Designing a minibinder against a bacterial DUF4440 domain-containing protein

The target was a DUF4440 domain-containing protein from bacteria.

Target sequence: MIENQLKEIEMDEIIALENRRIEAMVKGDIKALEEILADDLIYTHTTARLDTKTSFIAAISSGSTNYRSVEREDVKVRQFGETAVVTGHAKFHVGDNKFEARFTDVYAKRNNAWQMVAWQSTRLPD

Starting binder sequence: QKPLSEMTYAERLDKAVKKIVKIAAKALGDDFNKEIFESIAYNTAINNGAFDEDDPNYDDEKFESELEEILEEALEAYRKLKAQ

In silico complex, binder last:
Amino acid sequence: MIENQLKEIEMDEIIALENRRIEAMVKGDIKALEEILADDLIYTHTTARLDTKTSFIAAISSGSTNYRSVEREDVKVRQFGETAVVTGHAKFHVGDNKFEARFTDVYAKRNNAWQMVAWQSTRLPD
Amino acid sequence: QKPLSEMTYAERLDKAVKKIVKIAAKALGDDFNKEIFESIAYNTAINNGAFDEDDPNYDDEKFESELEEILEEALEAYRKLKAQ
Repeated sequence: MIENQLKEIEMDEIIALENRRIEAMVKGDIKALEEILADDLIYTHTTARLDTKTSFIAAISSGSTNYRSVEREDVKVRQFGETAVVTGHAKFHVGDNKFEARFTDVYAKRNNAWQMVAWQSTRLPD
Repeated sequence: QKPLSEMTYAERLDKAVKKIVKIAAKALGDDFNKEIFESIAYNTAINNGAFDEDDPNYDDEKFESELEEILEEALEAYRKLKAQ
């Protein structure tokens, strides 16, 4: 009873973090991204290009990466202790580029706070 | 103004390089940072029409060679701008 209730609370927290991250990316909310993204983040784009937390945020703050919209479906969260794995389907509109991808991302709970530590995606055919 | 499908490679390269240099100059100021410059160059090129994704003959080798040229041209143009 108590264990299942705590698990539901943390699942809701991860879903809320995903929603806040996407909103921050679209709005260019740098302060929110600095809070949600782990200092050791590895962000792997569909092209195999890597960004760190620093370079990912710089690309957004500079306007190099302009997330116009990110729509998600089939989002599933699985928690394994202080690690949460999120999978899903995302539709991206970034600058002039529209594409879809399956993704897996990972959150870790450190110092009593959840942050995203990894993003990996595979581009879907058009 | 011209849609991507009507641009030559040379036109797409020139447009991408100019945009990269403008963004990088504003973001970096007087302090060059290679990691940030390369991220700006890459993300600008990918997200703002530098590559003809609809070309059926477009392959990984062509993508890599065009990306390398864009990055080299952008860095050269950036250095010229900062030397003025």

Nothing was measured in the laboratory: every structure was predicted, and each effect was judged from the computed interface.

1. S39L replaced a serine in the binder's second helix that hydrogen-bonded to target Asp51 and the backbone of target Ser55. The substitution was predicted to impair binding severely, and the starting design remained the incumbent. The variant could not be placed reliably on the target. Leucine was probably too bulky for a position so near the target's backbone.

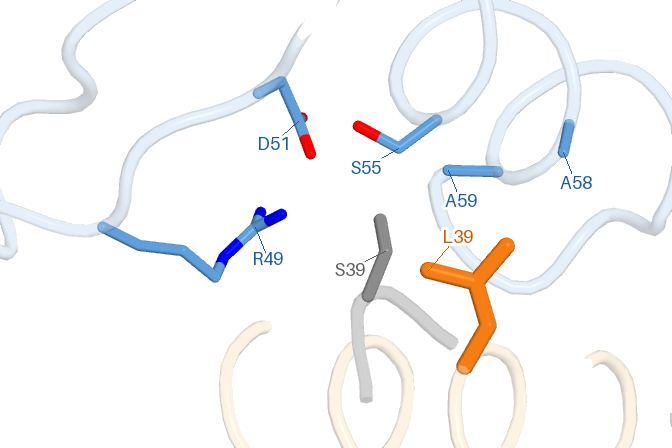
S39L is shown with the old side chain in gray, the new one in orange, and target Arg49, Asp51, Ser55, Ala58 and Ala59 in blue. These views use one predicted model apiece and draw its polar contacts as dashes; only those that persist from model to model count as bonds in the text.

2. I36F put an aromatic ring one turn earlier in that helix, where isoleucine rested against target Thr54 and Ala58. The result was a large predicted loss. No dependable binding arrangement emerged, which suggested that this patch of target helix could accommodate a compact aliphatic group more easily than a broad, rigid ring.

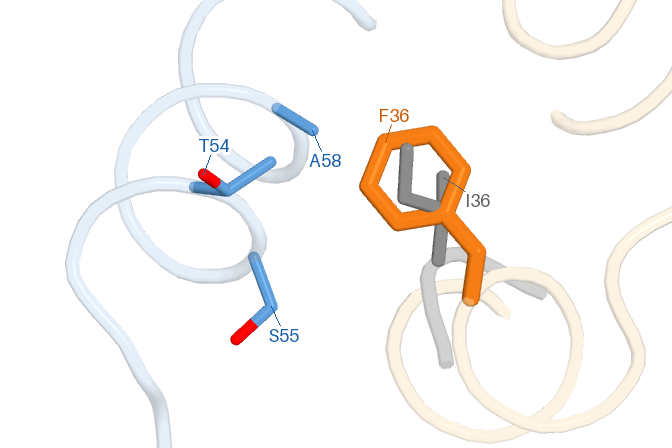
I36F is shown with target Thr54, Ser55 and Ala58.

3. E35G removed a second-helix side chain that hydrogen-bonded to target Thr52 and lay against both it and Ser55. The variant came out behind in the prediction. Glycine only grazed target Ser55, so the missing hydrogen bond and packing were likely causes, perhaps compounded by glycine's tendency to loosen helices.

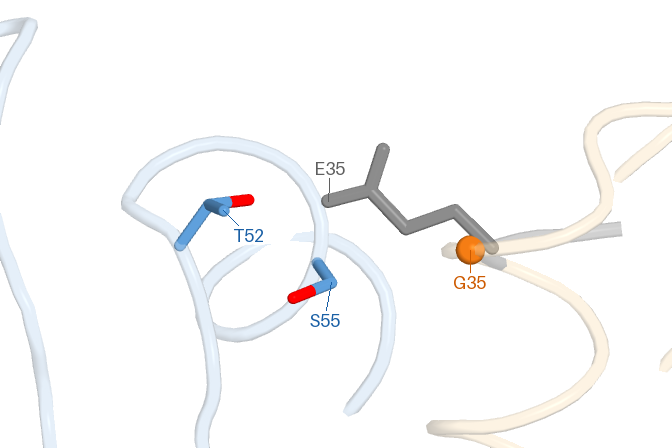
E35G is shown with target Thr52 and Ser55.

4. E38D shortened a second-helix glutamate that made only glancing contact with target Arg49. It was predicted to improve binding, and the variant became the incumbent. Binder Asp38 kept the negative charge but had no persistent partner on the target at this stage, so the contacts did not explain the gain.

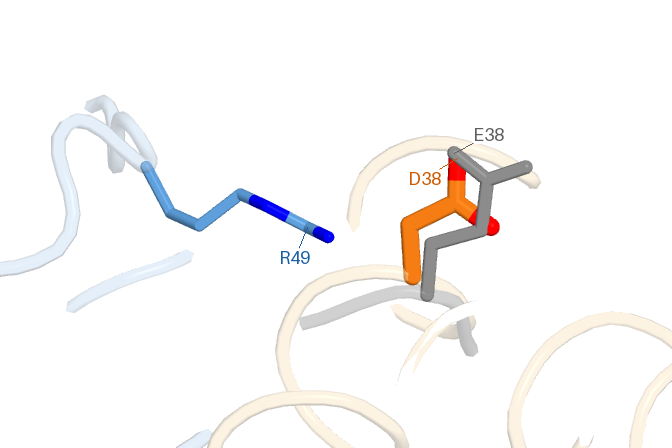
E38D is shown with target Arg49.

5. I40T/N47T introduced two threonines into the second helix. Binder Ile40 had packed against target Ser62 and Ser64, bonding to the latter through its backbone, while binder Asn47 had touched target Val94 and shared a backbone hydrogen bond with target Asp96. The pair came out far behind in the prediction. No credible complex was found. Threonine branches close to the backbone and may have fitted poorly at either site, but this variant could not separate the effects.

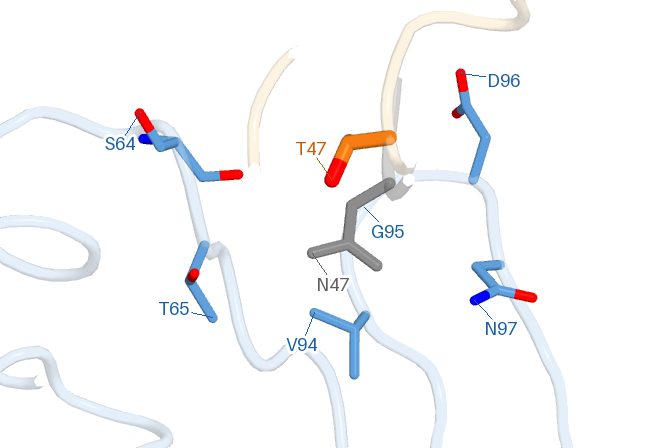
N47T is shown with target Ser64, Thr65 and Val94 through Asn97, the variant being laid onto the earlier design's pose.

6. E35S placed a small hydroxyl side chain where the binder's glutamate bonded to target Thr52 and leaned on target Ser55. A predicted loss followed. Serine merely brushed those residues. Although it can form hydrogen bonds, it apparently lacked the reach to replace glutamate.

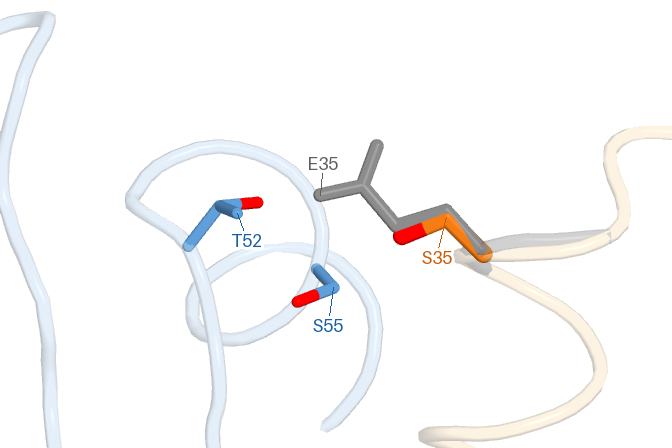
E35S is shown with target Thr52 and Ser55.

7. I46L/N47S altered neighbors in the second helix: Ile46, which lightly touched target Asn97, and Asn47, which engaged target Val94 and Asp96. Together the substitutions were predicted to impair binding greatly. The binder's placement became uncertain. Serine may have been too short to fill the asparagine's site, although a contribution from leucine's different branching could not be excluded.

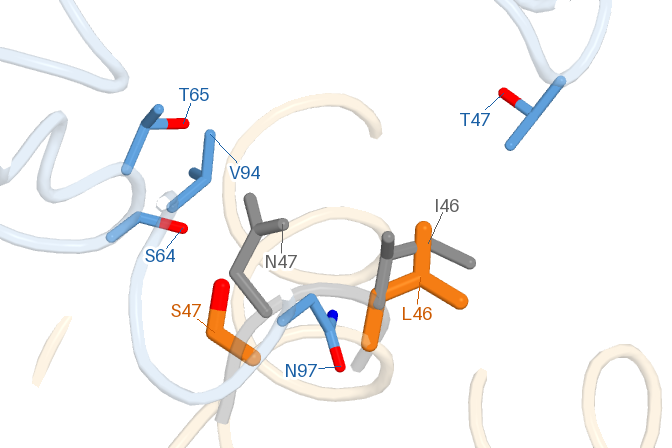
I46L/N47S is shown with target Thr47, Ser64, Thr65, Val94 and Asn97.

8. N48G removed a second-helix asparagine that hydrogen-bonded to the backbone of target Ser64. The predicted loss was large. Glycine made only faint contact with target Asp96, and new packing between binder Asn43 and target Thr65 did not compensate. The amide had probably helped tether the helix to the target loop, and glycine may also have made the helix more flexible.

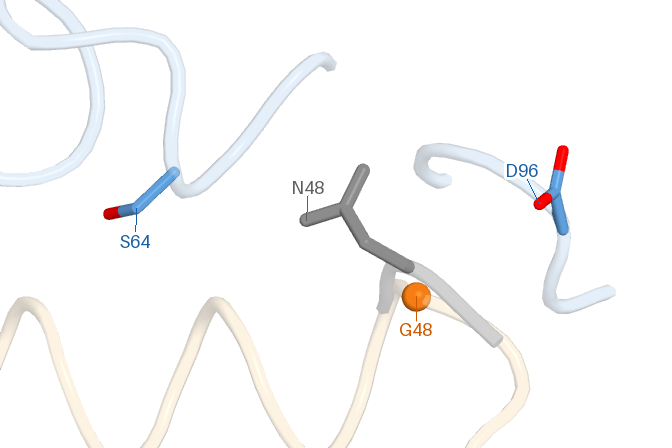
N48G is shown with target Ser64 and Asp96.

9. I46M exchanged the binder's branched isoleucine, which scarcely reached target Asn97, for a longer, unbranched side chain. This variant came out ahead in the prediction and became the incumbent, carrying E38D/I46M. Binder Met46 packed against target Thr47, and its backbone hydrogen-bonded to target Asn97. Methionine's length and flexibility likely let it settle onto surface that isoleucine could not cover.

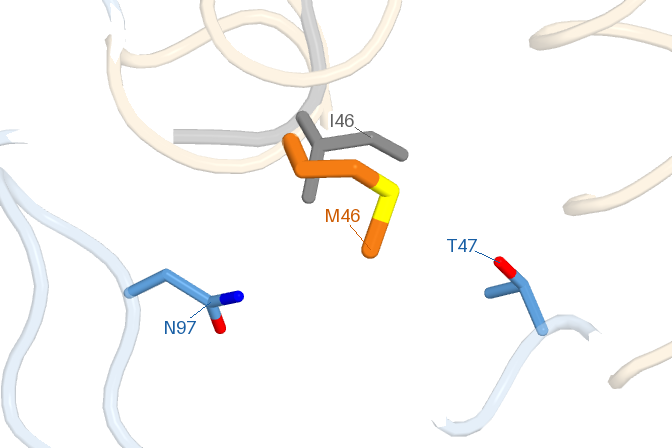
I46M is shown with target Thr47 and Asn97.

10. E35Q swapped the binder's carboxylate beside target Thr52 and Ser55 for a neutral amide of similar size. The substitution was predicted to impair binding. Glutamine lost the bond to target Thr52 and only skimmed Ser55, although binder Glu68 gained a salt bridge to target Arg49. Taken with glycine and serine, this suggested that the site favored the carboxylate itself as well as its reach.

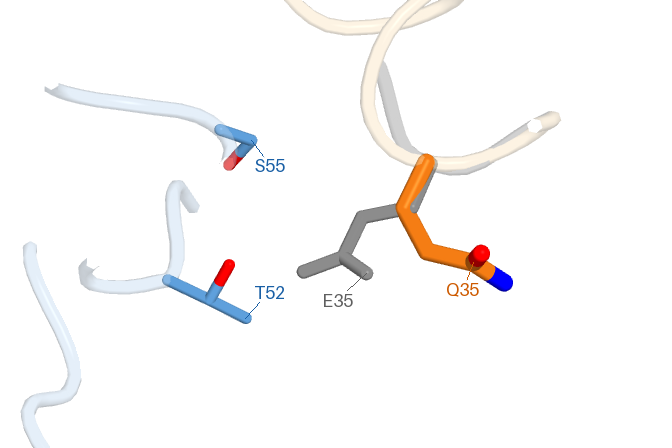
E35Q is shown with target Thr52 and Ser55.

11. F63W enlarged an aromatic residue in the binder's third helix that lay against target Thr47. The variant fell behind the incumbent in the prediction. Tryptophan made no lasting target contact, and binder Ile40 and Thr44 lost their hydrogen bonds to target Ser64, while binder Ile23 gained packing there. The larger ring may have nudged the second helix out of alignment.

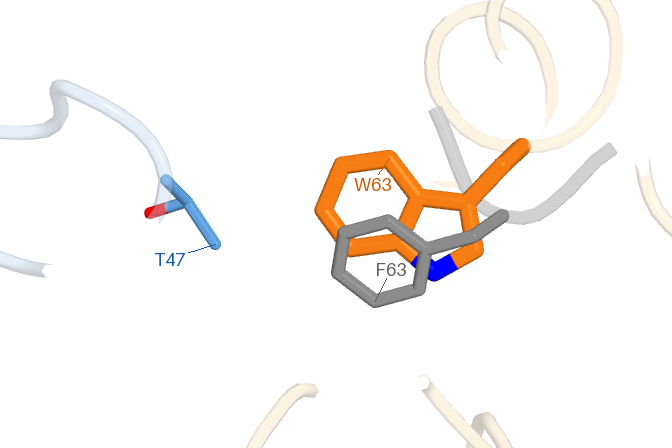
F63W is shown with target Thr47.

12. N47T, now alone, changed the binder asparagine that contacted target Val94 and Asp96. It produced a large predicted loss. Threonine kept both interactions and bonded to the backbone of target Ser64. Binder Ile23 and Ile40 also gained packing on that serine, and the backbone of binder Asp38 bonded to target Arg49. These contacts did not account for the loss, although threonine's branched shape may have suited the site poorly.

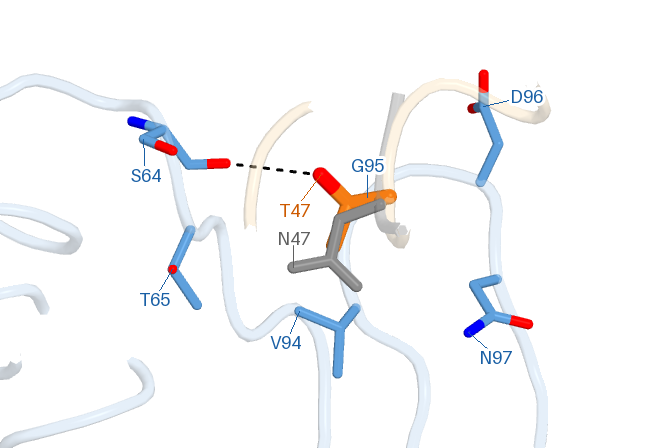
N47T is shown with target Ser64, Thr65 and Val94 through Asn97.

13. Y42S/E53D shortened two binder side chains. Tyr42, in the second helix, had covered target His45, Thr47 and Arg49 and hydrogen-bonded to that threonine, while Glu53, in a loop, only grazed target Asn97 in the incumbent. The pair gave a predicted gain and joined E38D/I46M in the new incumbent. Binder Ser42 bonded to and packed against target Arg49, whereas Asp53 had no stable target partner. The binder shifted, bringing its first-helix Tyr9 and Leu13 onto target Thr47, with the leucine also meeting target Arg49, as its Ile23 and Glu35 gave up packing. Removing the bulky ring plausibly let the first helix approach, but neither substitution was tested alone.

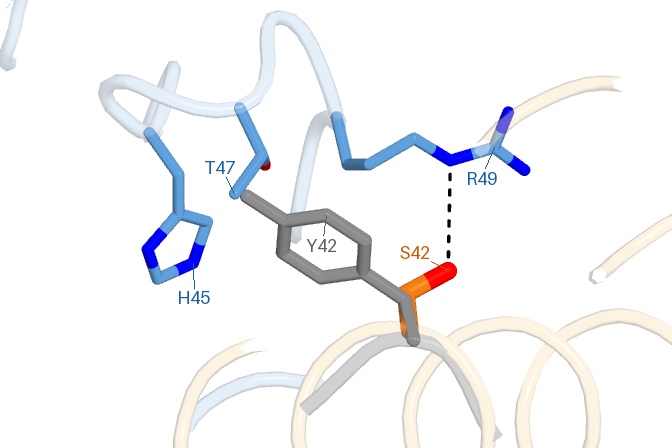
Y42S is shown with target His45, Thr47 and Arg49.

14. A10K/L13V changed the binder's first helix, where Ala10 lightly touched target Thr47 and Ala48, and Leu13 rested on target Thr47 and Arg49. The variant came out far behind in the prediction. Neither new residue held contact with the target, and the binder shifted again. Its Tyr9 and Val17 lost their packing and its Asp14 lost a salt bridge to target Arg49, while its Ile23 and Glu35 regained contacts. Valine's shorter reach, lysine's bulk and charge near the arginine, or both may have dislodged the helix.

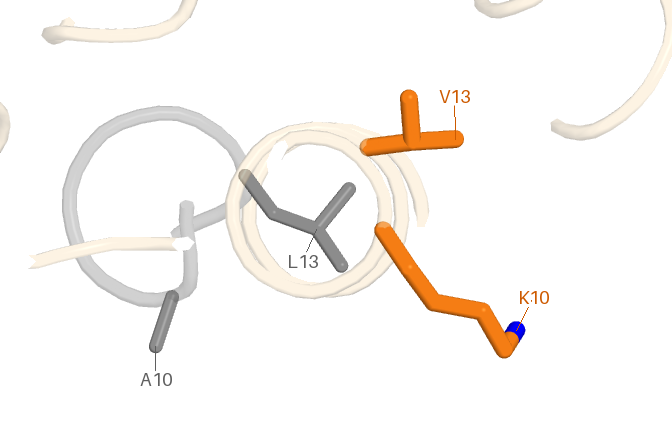
A10K/L13V is shown with the old binder laid onto the new pose and no target residue close enough to be drawn.

15. I40D introduced a charge at a second-helix position that by now only brushed target Ser62 and Ser64. It was predicted to impair binding severely. Aspartate hydrogen-bonded to both serines, and binder Gln84 bonded to target Ser61, but target Ser64 lost its hydrogen bond with binder Thr44 and its packing with binder Asn47. The new bonds probably did not repay that disruption or the cost of stripping water from a carboxylate.

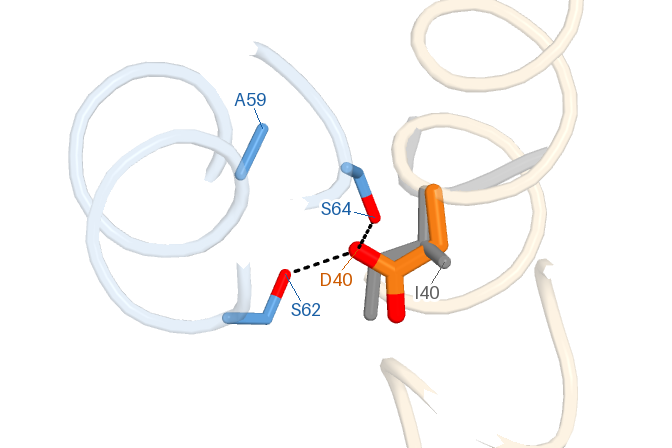
I40D is shown with target Ala59, Ser62 and Ser64.

16. L13A trimmed the first-helix leucine that lay across target Thr47 and Arg49. The outcome was a large predicted loss. Alanine no longer held contact with the target. Binder Ala10 gained packing on target Thr47, but binder Met46 lost it, and binder Thr44 lost its bond to target Ser64. As the valine-containing variant had also suggested, leucine's nonpolar reach seemed to support the surrounding interface.

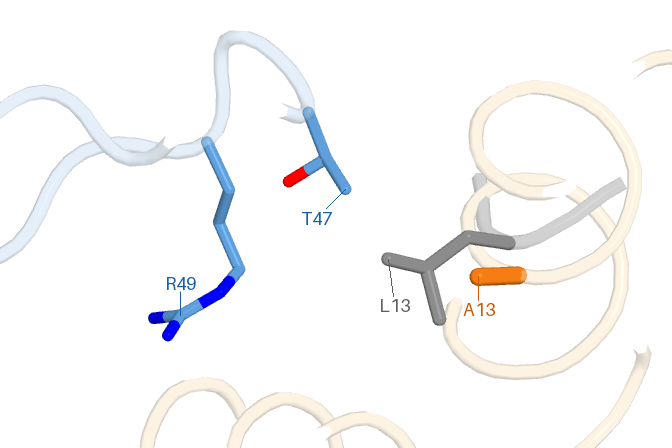
L13A is shown with target Thr47 and Arg49.

17. M46Y/N47D replaced adjacent second-helix residues. Binder Met46 had packed against target His45, Thr47 and Phe99 and bonded through its backbone to target Asn97. Binder Asn47 had touched target Ser64 and Val94 and hydrogen-bonded to the backbones of target Asn66, Gly95 and Asp96. The prediction put this variant far behind the incumbent. No trustworthy placement remained. Tyrosine may have crowded the methionine's site, and aspartate's side chain cannot donate hydrogen bonds as an amide does, so either could have been responsible.

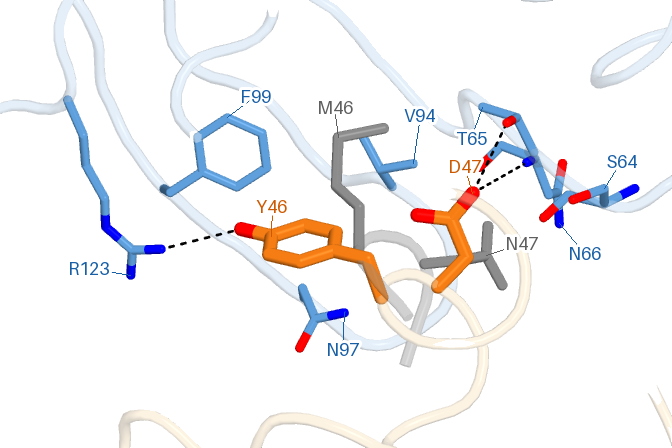
M46Y/N47D is shown with target Ser64, Thr65, Asn66, Val94, Asn97, Phe99 and Arg123.

18. S39G removed the binder serine that bonded to target Asp51 and both bonded to and rested against target Ser55. Predicted binding was essentially unchanged, and the incumbent was kept. Glycine made only light contact with target Asp51, Ser55 and Ala59. Binder Glu35 and Met46 gained packing, while binder Ile36 and Asn43 lost some. Set beside S39L, this implied that small size mattered more here than the serine's hydrogen bonds.

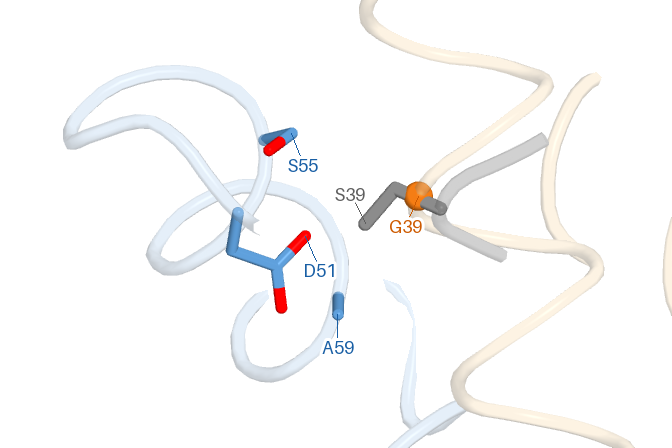
S39G is shown with target Asp51, Ser55 and Ala59.

The best design overall carried E38D/Y42S/I46M/E53D. It came out far ahead of the starting design in the prediction, and its interface was modelled with confidence.

Final binder sequence: QKPLSEMTYAERLDKAVKKIVKIAAKALGDDFNKEIFDSIASNTAMNNGAFDDDDPNYDDEKFESELEEILEEALEAYRKLKAQ

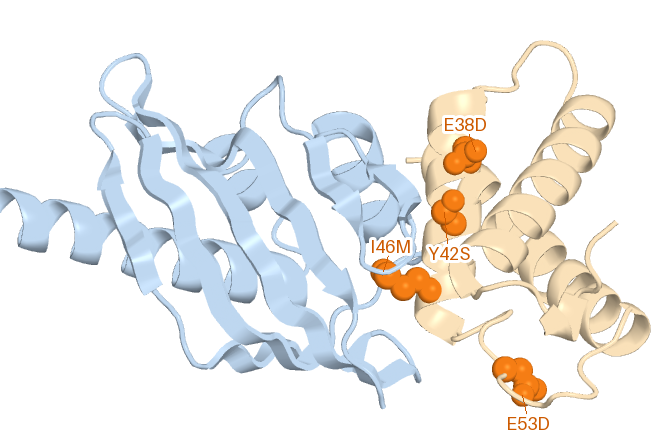
The whole final complex is shown with the target in pale blue, the binder in pale orange, and the side chains that differ from the start as orange spheres.

Against this target, the predictions favored a binder whose second helix carried most of the interface. That helix was best served by a flexible, nonpolar methionine at position 46, against target His45, Thr47 and Phe99, and by asparagines at positions 47 and 48, suited to bonding with the backbone of target loops. Binder Asn43 and Thr44 added hydrogen bonds to target Asp51, Thr65 and Ser64. Earlier in the helix, the preferred residues were glutamate at 35 to reach target Thr52, a compact aliphatic residue at 36, a small one at 39 and isoleucine at 40.

The predictions also favored enclosing target Thr47 and Arg49 with nonpolar side chains from the binder's first helix, notably Leu13, flanked by Tyr9 and Val17. Binder Asp14 and Asp38 paired with the arginine's charge in the final model, and a small serine at 42 hydrogen-bonded to it, although that serine was only assessed together with E53D. Elsewhere, binder Asp52 formed a salt bridge with target Arg123, and binder Leu81 covered target Ala58 and Ser62.

The changes to avoid in the binder, by these predictions, were extra bulk at 36, 39 or 63, a negative charge at 40, a shorter side chain at 13, removal of the carboxylate at 35, and glycine at 48. Every variant that replaced binder Asn47 also brought a large predicted loss, so the predictions favored keeping that amide against the target's loops.